Target, a FLYWCH-type domain-containing protein from Elysia: MELFVTERGNKGLRFNNYTYRLIEVNKKSKRFRCTKKDCPASLLTDCDEQNIVKIGKPHNHEAPSTHAKEMQTARASIKRKAEDSLNERPSKLVCSVVSSFSTITSRDLDNLTRQVRQYRLKSRPKLPKTREEVLSVLRDYDSDFIMEIDESLQICLITTVENLNFLSSSTHILADGTFQFCPRYFYQLYTFHGTRNGHFIPCVFALLPNKKEATYTRALQMPRHV

Starting design, an 84-residue minibinder: SNEYRRQFDFLLKNVKSPRQLFAFILQALSSVANETDDEEIEEELQEIYLELWEVADMEDELSKEELKEKYQEVFEKFMEVANR

In silico complex, binder last:
């Protein structure tokens, strides 16, 4: 007989591979009921929880298998680890958790890998719907992105050091806009391309608030990108 | 919608850093999610956003070419939703 405390703080008991929850405390005894929904099984302990005094109705189900215990342990472990290791591949995380287990199938691995992704999603913001939210996600994603903002014209440039170096060494610069993608949202994705040997390489992404000439002119003049 | 594909295919062929594919797909997802009133489309775009992060989480484990293939898979799912 083994005693434990649930995550909700309720007292529990394990006996013959079944789990029970405390449901009643009497003057001389404590009553525990099987944790499985609709199972009528119960037992009584003494008040010190040292001895089983009486066994009630039988279980209407078999005790959890070794596989069920291994899966329960795996889920608890990946829940704790998923938020702490955001850069680790979900499949590698799962394999490390279950490496000593004997009953885990390839389908179980796929299910656990999906659960890692689900736990990580709870720690991430929802899909951004505005320019400012997109920029916030990109800043959190990679500090190596260079973001320059002209607040007076509401221009944001997104690039990297490597792309700026390529652009600065290019003999020609091509600007290309995606006006059809964002006609209702006040911003447009504009791309500055460096050239080498007749090839155009996208180097700088510009989020522009409008199609006005002054906005394009300022985007081309921003110091770090041209 | 064919403009998204044209620009993604250009980026896929020409970018030196797969992280720029992440930025493009993110902006594309956000633009469509902002435009639509269809709750089913918003839910599917939210799922694609999560898959985008799953690819980004693999950055240290995969080659640049493998990452480009993964980002292309995410983009194809985006295009399927965006064309409805």
């Amino acid at each position: 007989m083994e005693l434990f405390v649930t995550e909700r703080g309720n007292k529990g008991l394990r006996f013959n591979n079944y789990t029970y929850r405390l449901i009643e405390v009497n003057k001389k005894s404590k009553r525990f009921r099987c944790t499985k929904k609709d199972c009528p099984a119960s037992l009584l302990t003494d008040c010190d929880e040292q001895n089983i005094v009486k066994i009630g109705k039988p279980h209407n189900h078999e005790a959890p298998s070794t596989h069920a215990k291994e899966m329960q342990t795996a889920r608890a472990s990946i829940k704790r680890k998923a938020e702490d290791s955001l850069n680790e591949r979900p499949s590698k995380l799962v394999c490390s958790v279950v490496s000593s287990f004997s009953t885990i199938t390839s389908r179980d691995l796929d299910n656990l890998t999906r659960q890692v992704r689900q736990y990580r999603l709870k720690s991430r913001p929802k899909l951004p719907k505005t320019r400012e939210e997109v920029l916030s996600v990109l800043r959190d994603y990679d500090s190596d992105f260079i973001m320059e903002i002209d607040e007076s014209l509401q221009i944001c440039l997104i690039t990297t050091v490597e792309n700026l170096n390529f652009l600065s060494s290019s003999t020609h610069i091509l600007a290309d806009g995606t006006f059809q993608f964002c006609p209702r949202y006040f911003y447009q994705l504009y791309t500055f391309h460096g050239t080498r040997n007749g090839h155009f390489i996208p180097c700088v992404f510009a989020l522009l608030p409008n199609k006005k000439e002054a906005t394009y002119t300022r985007a081309l003049q921003m110091p770090r990108h041209v | 919608s064919n403009e998204y594909r044209r620009q993604f295919d250009f980026l896929l062929k020409n970018v030196k850093s797969p992280r720029q594919l992440f930025a493009f797909i993110l902006q594309a997802l956000s633009s469509v999610a902002n435009e639509t009133d269809d709750e089913e489309i918003e839910e599917e775009l939210q799922e694609i956003y999560l898959e985008l992060w799953e690819v980004a989480d693999m950055e240290d484990e995969l080659s640049k070419e493998e990452l480009k293939e993964k980002y292309q898979e995410v983009f194809e799912k985006f295009m399927e939703v965006a064309n409805r």

Three binder helices meet the site. Helix 1 lies against target F181, H193 and P202, helix 2 crosses a nonpolar patch around P128, V134, V137 and L138, and helix 3 reaches Y141 and the basic R120 and R124. Throughout, residues numbered up to 84 are the binder's, and higher numbers are the target's.

All structures and outcomes here come from computer prediction, with no measurement of binding behind them. Each variant is made from the best design so far, called the baseline, and compared with it.

## Variant 1: positions 6, 35 and 42

Q: What comes of R to L at position 6, E to V at position 35 and E to R at position 42, one in each contacting helix?

A: The calculation is indifferent, so the baseline stays. Position 6 only grazes the target either way. V35 loses most of the glutamate's contact with target R184 and Y185, and R42 gives up a salt bridge to K129. New packing elsewhere on target F179 and F181 may offset these losses.

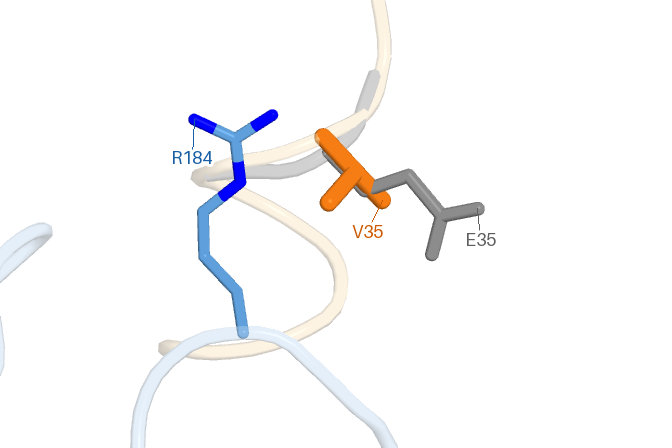
E to V at position 35 beside target R184, with the old side chain gray, the new one orange and the target blue. Only one of the repeated predictions is pictured each time, with dashes for its possible hydrogen bonds; the discussion ignores those that don't recur across predictions.

## Variant 2: position 27

Q: How does Q to I at position 27, in helix 2, fare?

A: It is strongly favored by the calculation and becomes the baseline. Q27 rests against target Y187, whereas I27 meets F181, and binder E3, Y4 and Q7 gain contact with target F179. A compact hydrocarbon side chain probably suits this largely nonpolar area better than an amide, which needs hydrogen-bond partners when buried.

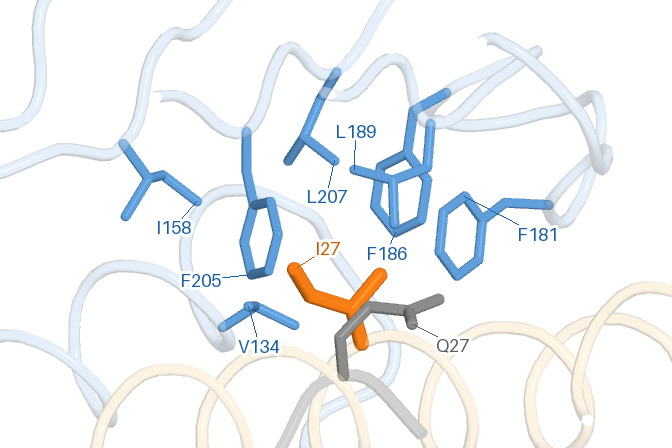
Q to I at position 27 among target F181, F186, L189 and L207.

## Variant 3: position 33

Q: What does A to M at position 33, in helix 2, do?

A: It is neither favored nor disfavored, and alanine stays. Both side chains lie against target L127 and K129, so the longer methionine finds no new partner.

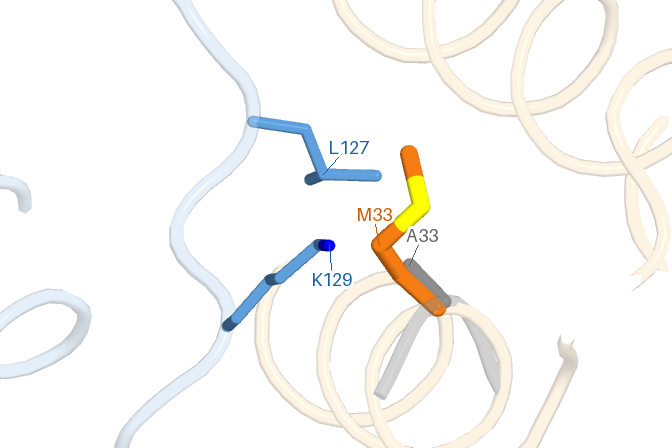
A to M at position 33 beside target L127 and K129.

## Variant 4: positions 54, 57 and 58

Q: What if helix 3 takes E to A at position 54, D to A at position 57 and M to R at position 58?

A: The calculation shows no real preference, and the baseline holds. All three positions lose touch with target R117, and the salt bridge from D57 to target R124 goes too. New hydrogen bonds elsewhere, to target D176 and the P125 backbone, may compensate.

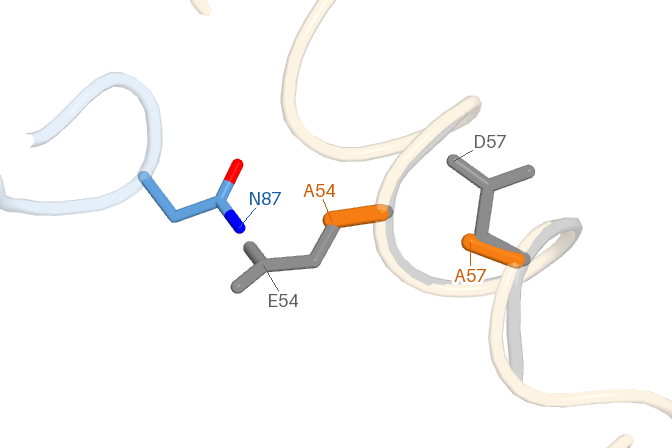
D to A at position 57 and E to A at position 54, with target N87.

## Variant 5: positions 6, 10 and 11

Q: How do R to S at position 6, F to L at position 10 and L to P at position 11, all in helix 1, turn out?

A: They are disfavored by the calculation and dropped. S6 trades a salt bridge with target D176 for a hydrogen bond to the G177 backbone. L10 loses target H193 and F200, while P11 leaves P202 and F205 and only brushes T178. The binder also shifts on the target. Proline tends to disrupt helices and may contribute, but its effect is not isolated.

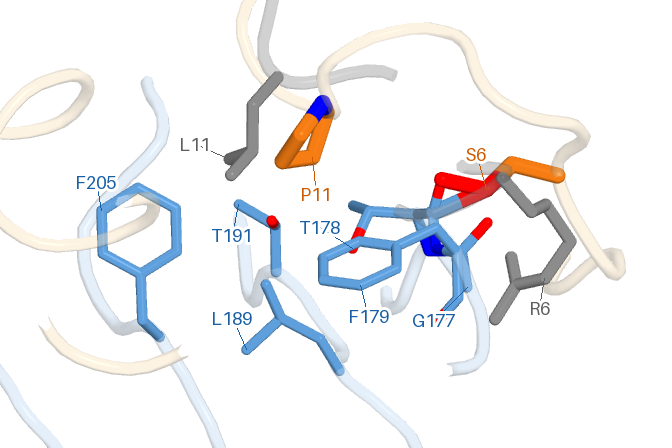
R to S at position 6 and L to P at position 11, near target G177, T178 and F205.

## Variant 6: position 20

Q: What follows from Q to M at position 20, in helix 2?

A: The result is about level with the baseline, so glutamine remains. A hydrogen bond to the backbone of target P202 gives way to nonpolar contact with F205, plausibly an even exchange.

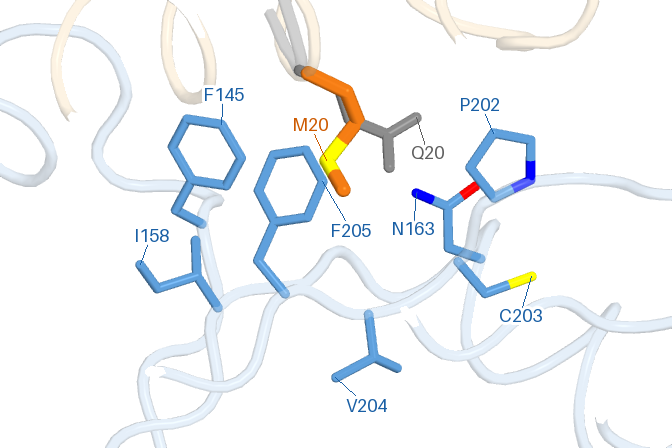
Q to M at position 20 near target F145, P202 and F205.

## Variant 7: position 54

Q: How does the calculation treat E to D at position 54, in helix 3?

A: It favors neither, and the mutation is left behind. The shorter acid keeps the charge and, like glutamate, only skims target R117.

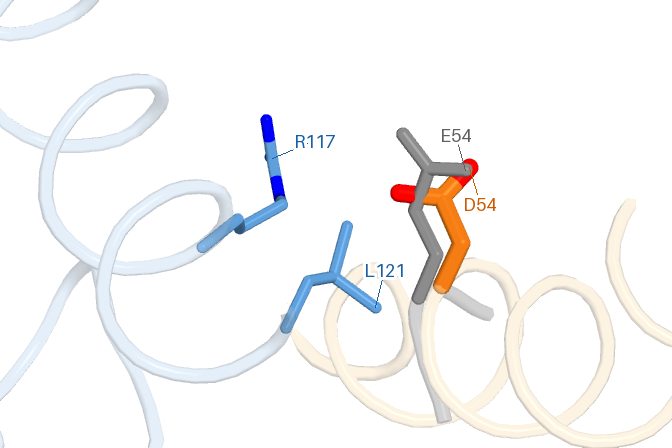
E to D at position 54 near target R117 and L121.

## Variant 8: positions 10, 23 and 59

Q: What about F to L at position 10, A to V at position 23 and E to Q at position 59, in helices 1, 2 and 3 respectively?

A: Together they are neutral, and the baseline stands. V23 adds target L138 and F145 to the alanine's contact with F205. However, L10 loses the ring's packing against target H193 and F200, and Q59 loses a hydrogen bond to Y141. Gains and losses may cancel.

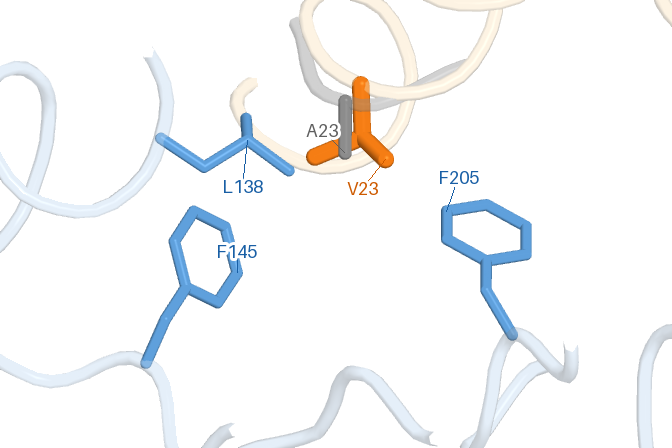
A to V at position 23 among target L138, F145 and F205.

## Variant 9: position 26

Q: What is the effect of L to Y at position 26, in helix 2?

A: The calculation disfavors it, so leucine stays. Y26 keeps the leucine's partners, target P128, V134, V137 and L138, and adds a hydrogen bond to the V134 backbone. Yet binder S30 loses its hydrogen bond to target P128, F24 leaves F205, and R19 nears the like-charged R89. The larger ring probably unsettles the surrounding fit.

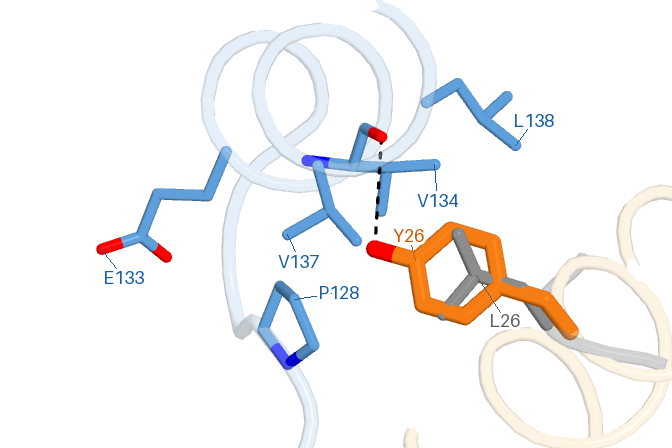
L to Y at position 26 among target P128, V134, V137 and L138.

## Variant 10: positions 20, 35 and 60

Q: Where do Q to V at position 20 and E to D at position 35 in helix 2, plus D to Y at position 60 in helix 3, lead?

A: This variant is disfavored and set aside. V20 meets target F145 and F205, but its side chain cannot hydrogen-bond to P202 as glutamine does. D35 largely withdraws from target C182 and P183, and Y60 stays against R89 but loses a hydrogen bond to S91. The lost polar contacts may matter, though no single mutation can be blamed.

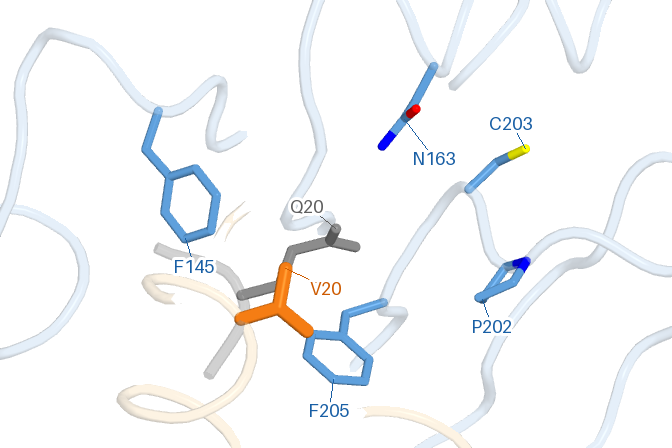
Q to V at position 20 near target F145, P202 and F205.

## Variant 11: positions 27, 31 and 59

Q: What happens with I to F at position 27 and S to E at position 31 in helix 2, and E to S at position 59 in helix 3?

A: The calculation strongly disfavors the set, and none is kept. F27 leaves target F181 for V134, L138, F186 and L207. E31 touches target P183 but lacks the serine's hydrogen bond to the C182 backbone, and S59 loses Y141. Binder R6 also loses its salt bridge to target D176. Extra bulk and a new charge near nonpolar surface could both be costly.

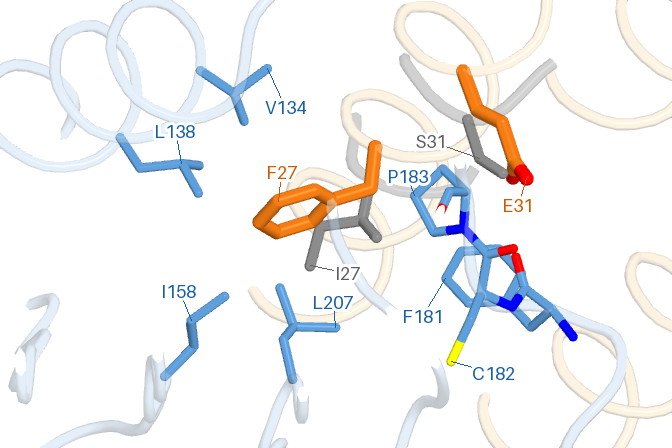
I to F at position 27 and S to E at position 31, with target V134, L138, F181 and P183.

## Variant 12: position 35

Q: How does E to A at position 35, in helix 2, compare?

A: It comes out about even, leaving the baseline unchanged. Alanine gives up the glutamate's contacts with target C182 and P183, which suggests that they contribute little.

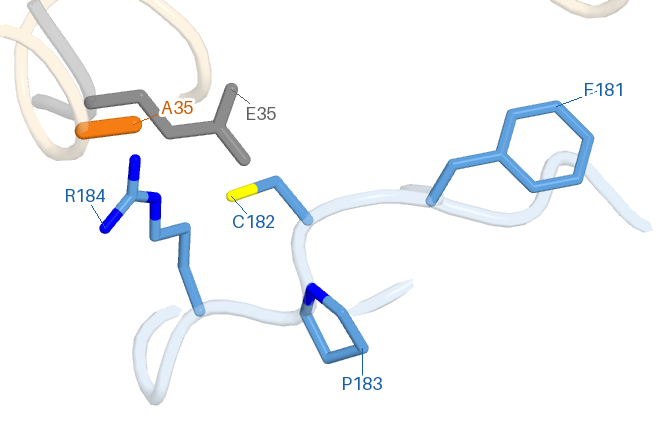
E to A at position 35 near target C182 and P183.

## Variant 13: positions 30, 31 and 35

Q: What if helix 2 takes S to V at position 30, S to Q at position 31 and E to S at position 35?

A: The combination is favored by the calculation and becomes the baseline. V30 exchanges a hydrogen bond to the target P128 backbone for packing against P128, K129, V134 and F186. Q31 leaves target F181 and C182 to lie on F186 and hydrogen-bond to the Y187 backbone. S35 lets go of C182 and P183, and binder I27 moves from F181 to L189. Fuller nonpolar packing is a plausible cause, but the credit belongs to the set.

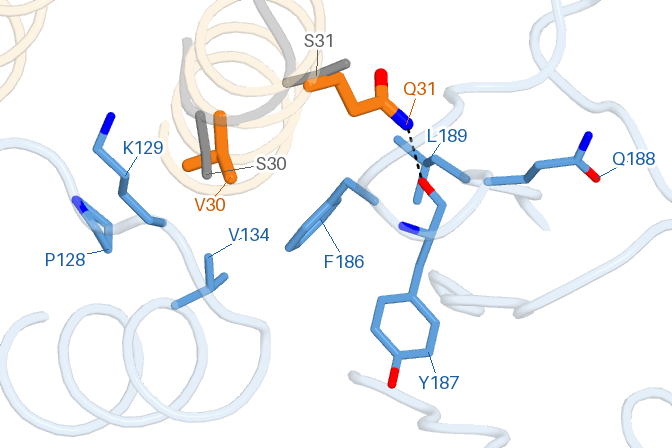
S to V at position 30 and S to Q at position 31, with target P128, V134, F186 and Y187.

## Variant 14: positions 10, 34 and 57

Q: How do F to M at position 10, N to F at position 34 and D to Q at position 57, in helices 1, 2 and 3 respectively, fare?

A: They are disfavored, and the baseline is retained. M10 keeps target H193 but loses F200. F34 still lies on target Y185 and F186, without the asparagine's hydrogen bond to the K129 backbone. Q57 reduces a salt bridge with target R120 to a hydrogen bond. These losses may add up.

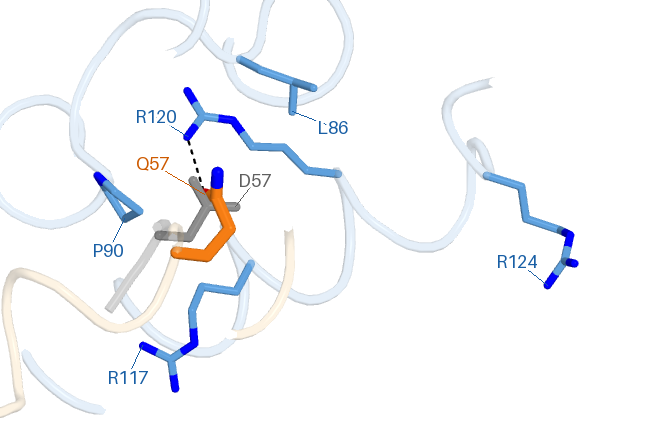
D to Q at position 57 among target P90, R117 and R120.

## Variant 15: positions 6, 18 and 26

Q: What comes of R to K at position 6 in helix 1, with P to L at position 18 and L to W at position 26 in helix 2?

A: The variant is strongly disfavored by the calculation and discarded. K6 loses the salt bridge to target D176, and L18 loses a glancing contact with Y141. W26 keeps target V137 and L138 but leaves P128 and V134, while binder R19 loses its salt bridge to D142. As with tyrosine, a large ring may fit position 26 poorly, although the other mutations could share the blame.

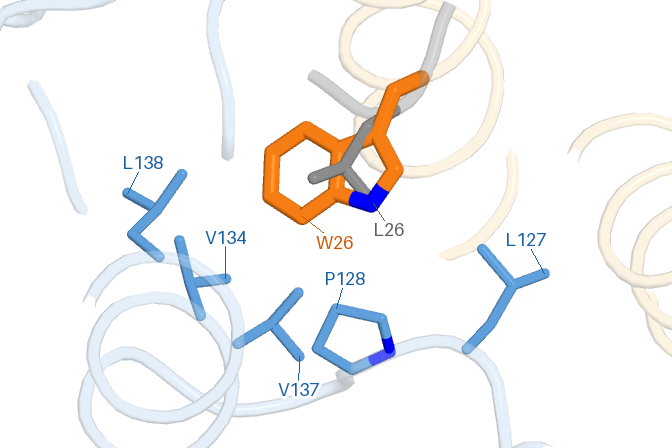
L to W at position 26 near target P128, V134, V137 and L138.

## The resulting design

The best design overall, variant 13: SNEYRRQFDFLLKNVKSPRQLFAFILIALVQVANSTDDEEIEEELQEIYLELWEVADMEDELSKEELKEKYQEVFEKFMEVANR

It carries Q to I at position 27, S to V at position 30, S to Q at position 31 and E to S at position 35. The calculation strongly favors it over the start and models its interface with confidence.

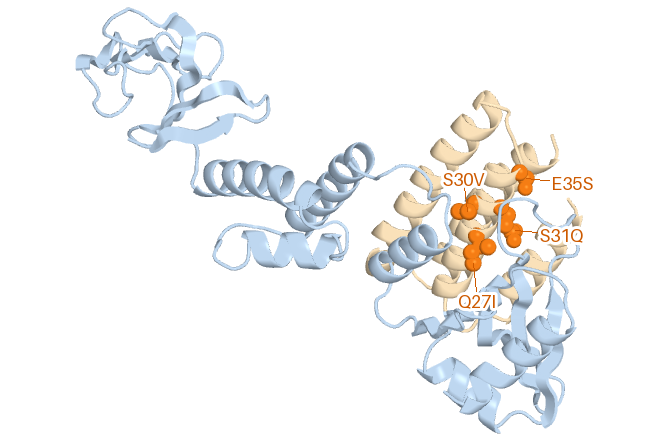
The final complex, with the target pale blue, the binder pale orange and side chains that differ from the start as orange spheres.

## What this target wants

The predictions favor medium-sized aliphatic side chains along helix 2: L26 and V30 against the target patch around P128 and V134, and I27 against L189 and L207. Isoleucine at position 27 is the one gain traced to a single mutation. Beside this core, the amides of Q31 and N34 hydrogen-bond to the target backbone.

On the flanks, the favored model places binder F10 against target H193 and F200, L11 against P202 and F205, and F22 and W53 against V137 and Y141. Binder R6 and R19 pair with target D176 and D142, while the acids of helix 3 face R89, R117 and R120. Evidence for these individually is weaker, since most change only in groups or not at all.

The calculation tolerates the single mutations tried at positions 20, 33, 35 and 54. It argues against large aromatic rings at position 26 and, from combined mutations only, against a ring at 27 with an acid at 31, proline within helix 1, and giving up several polar contacts without replacing them.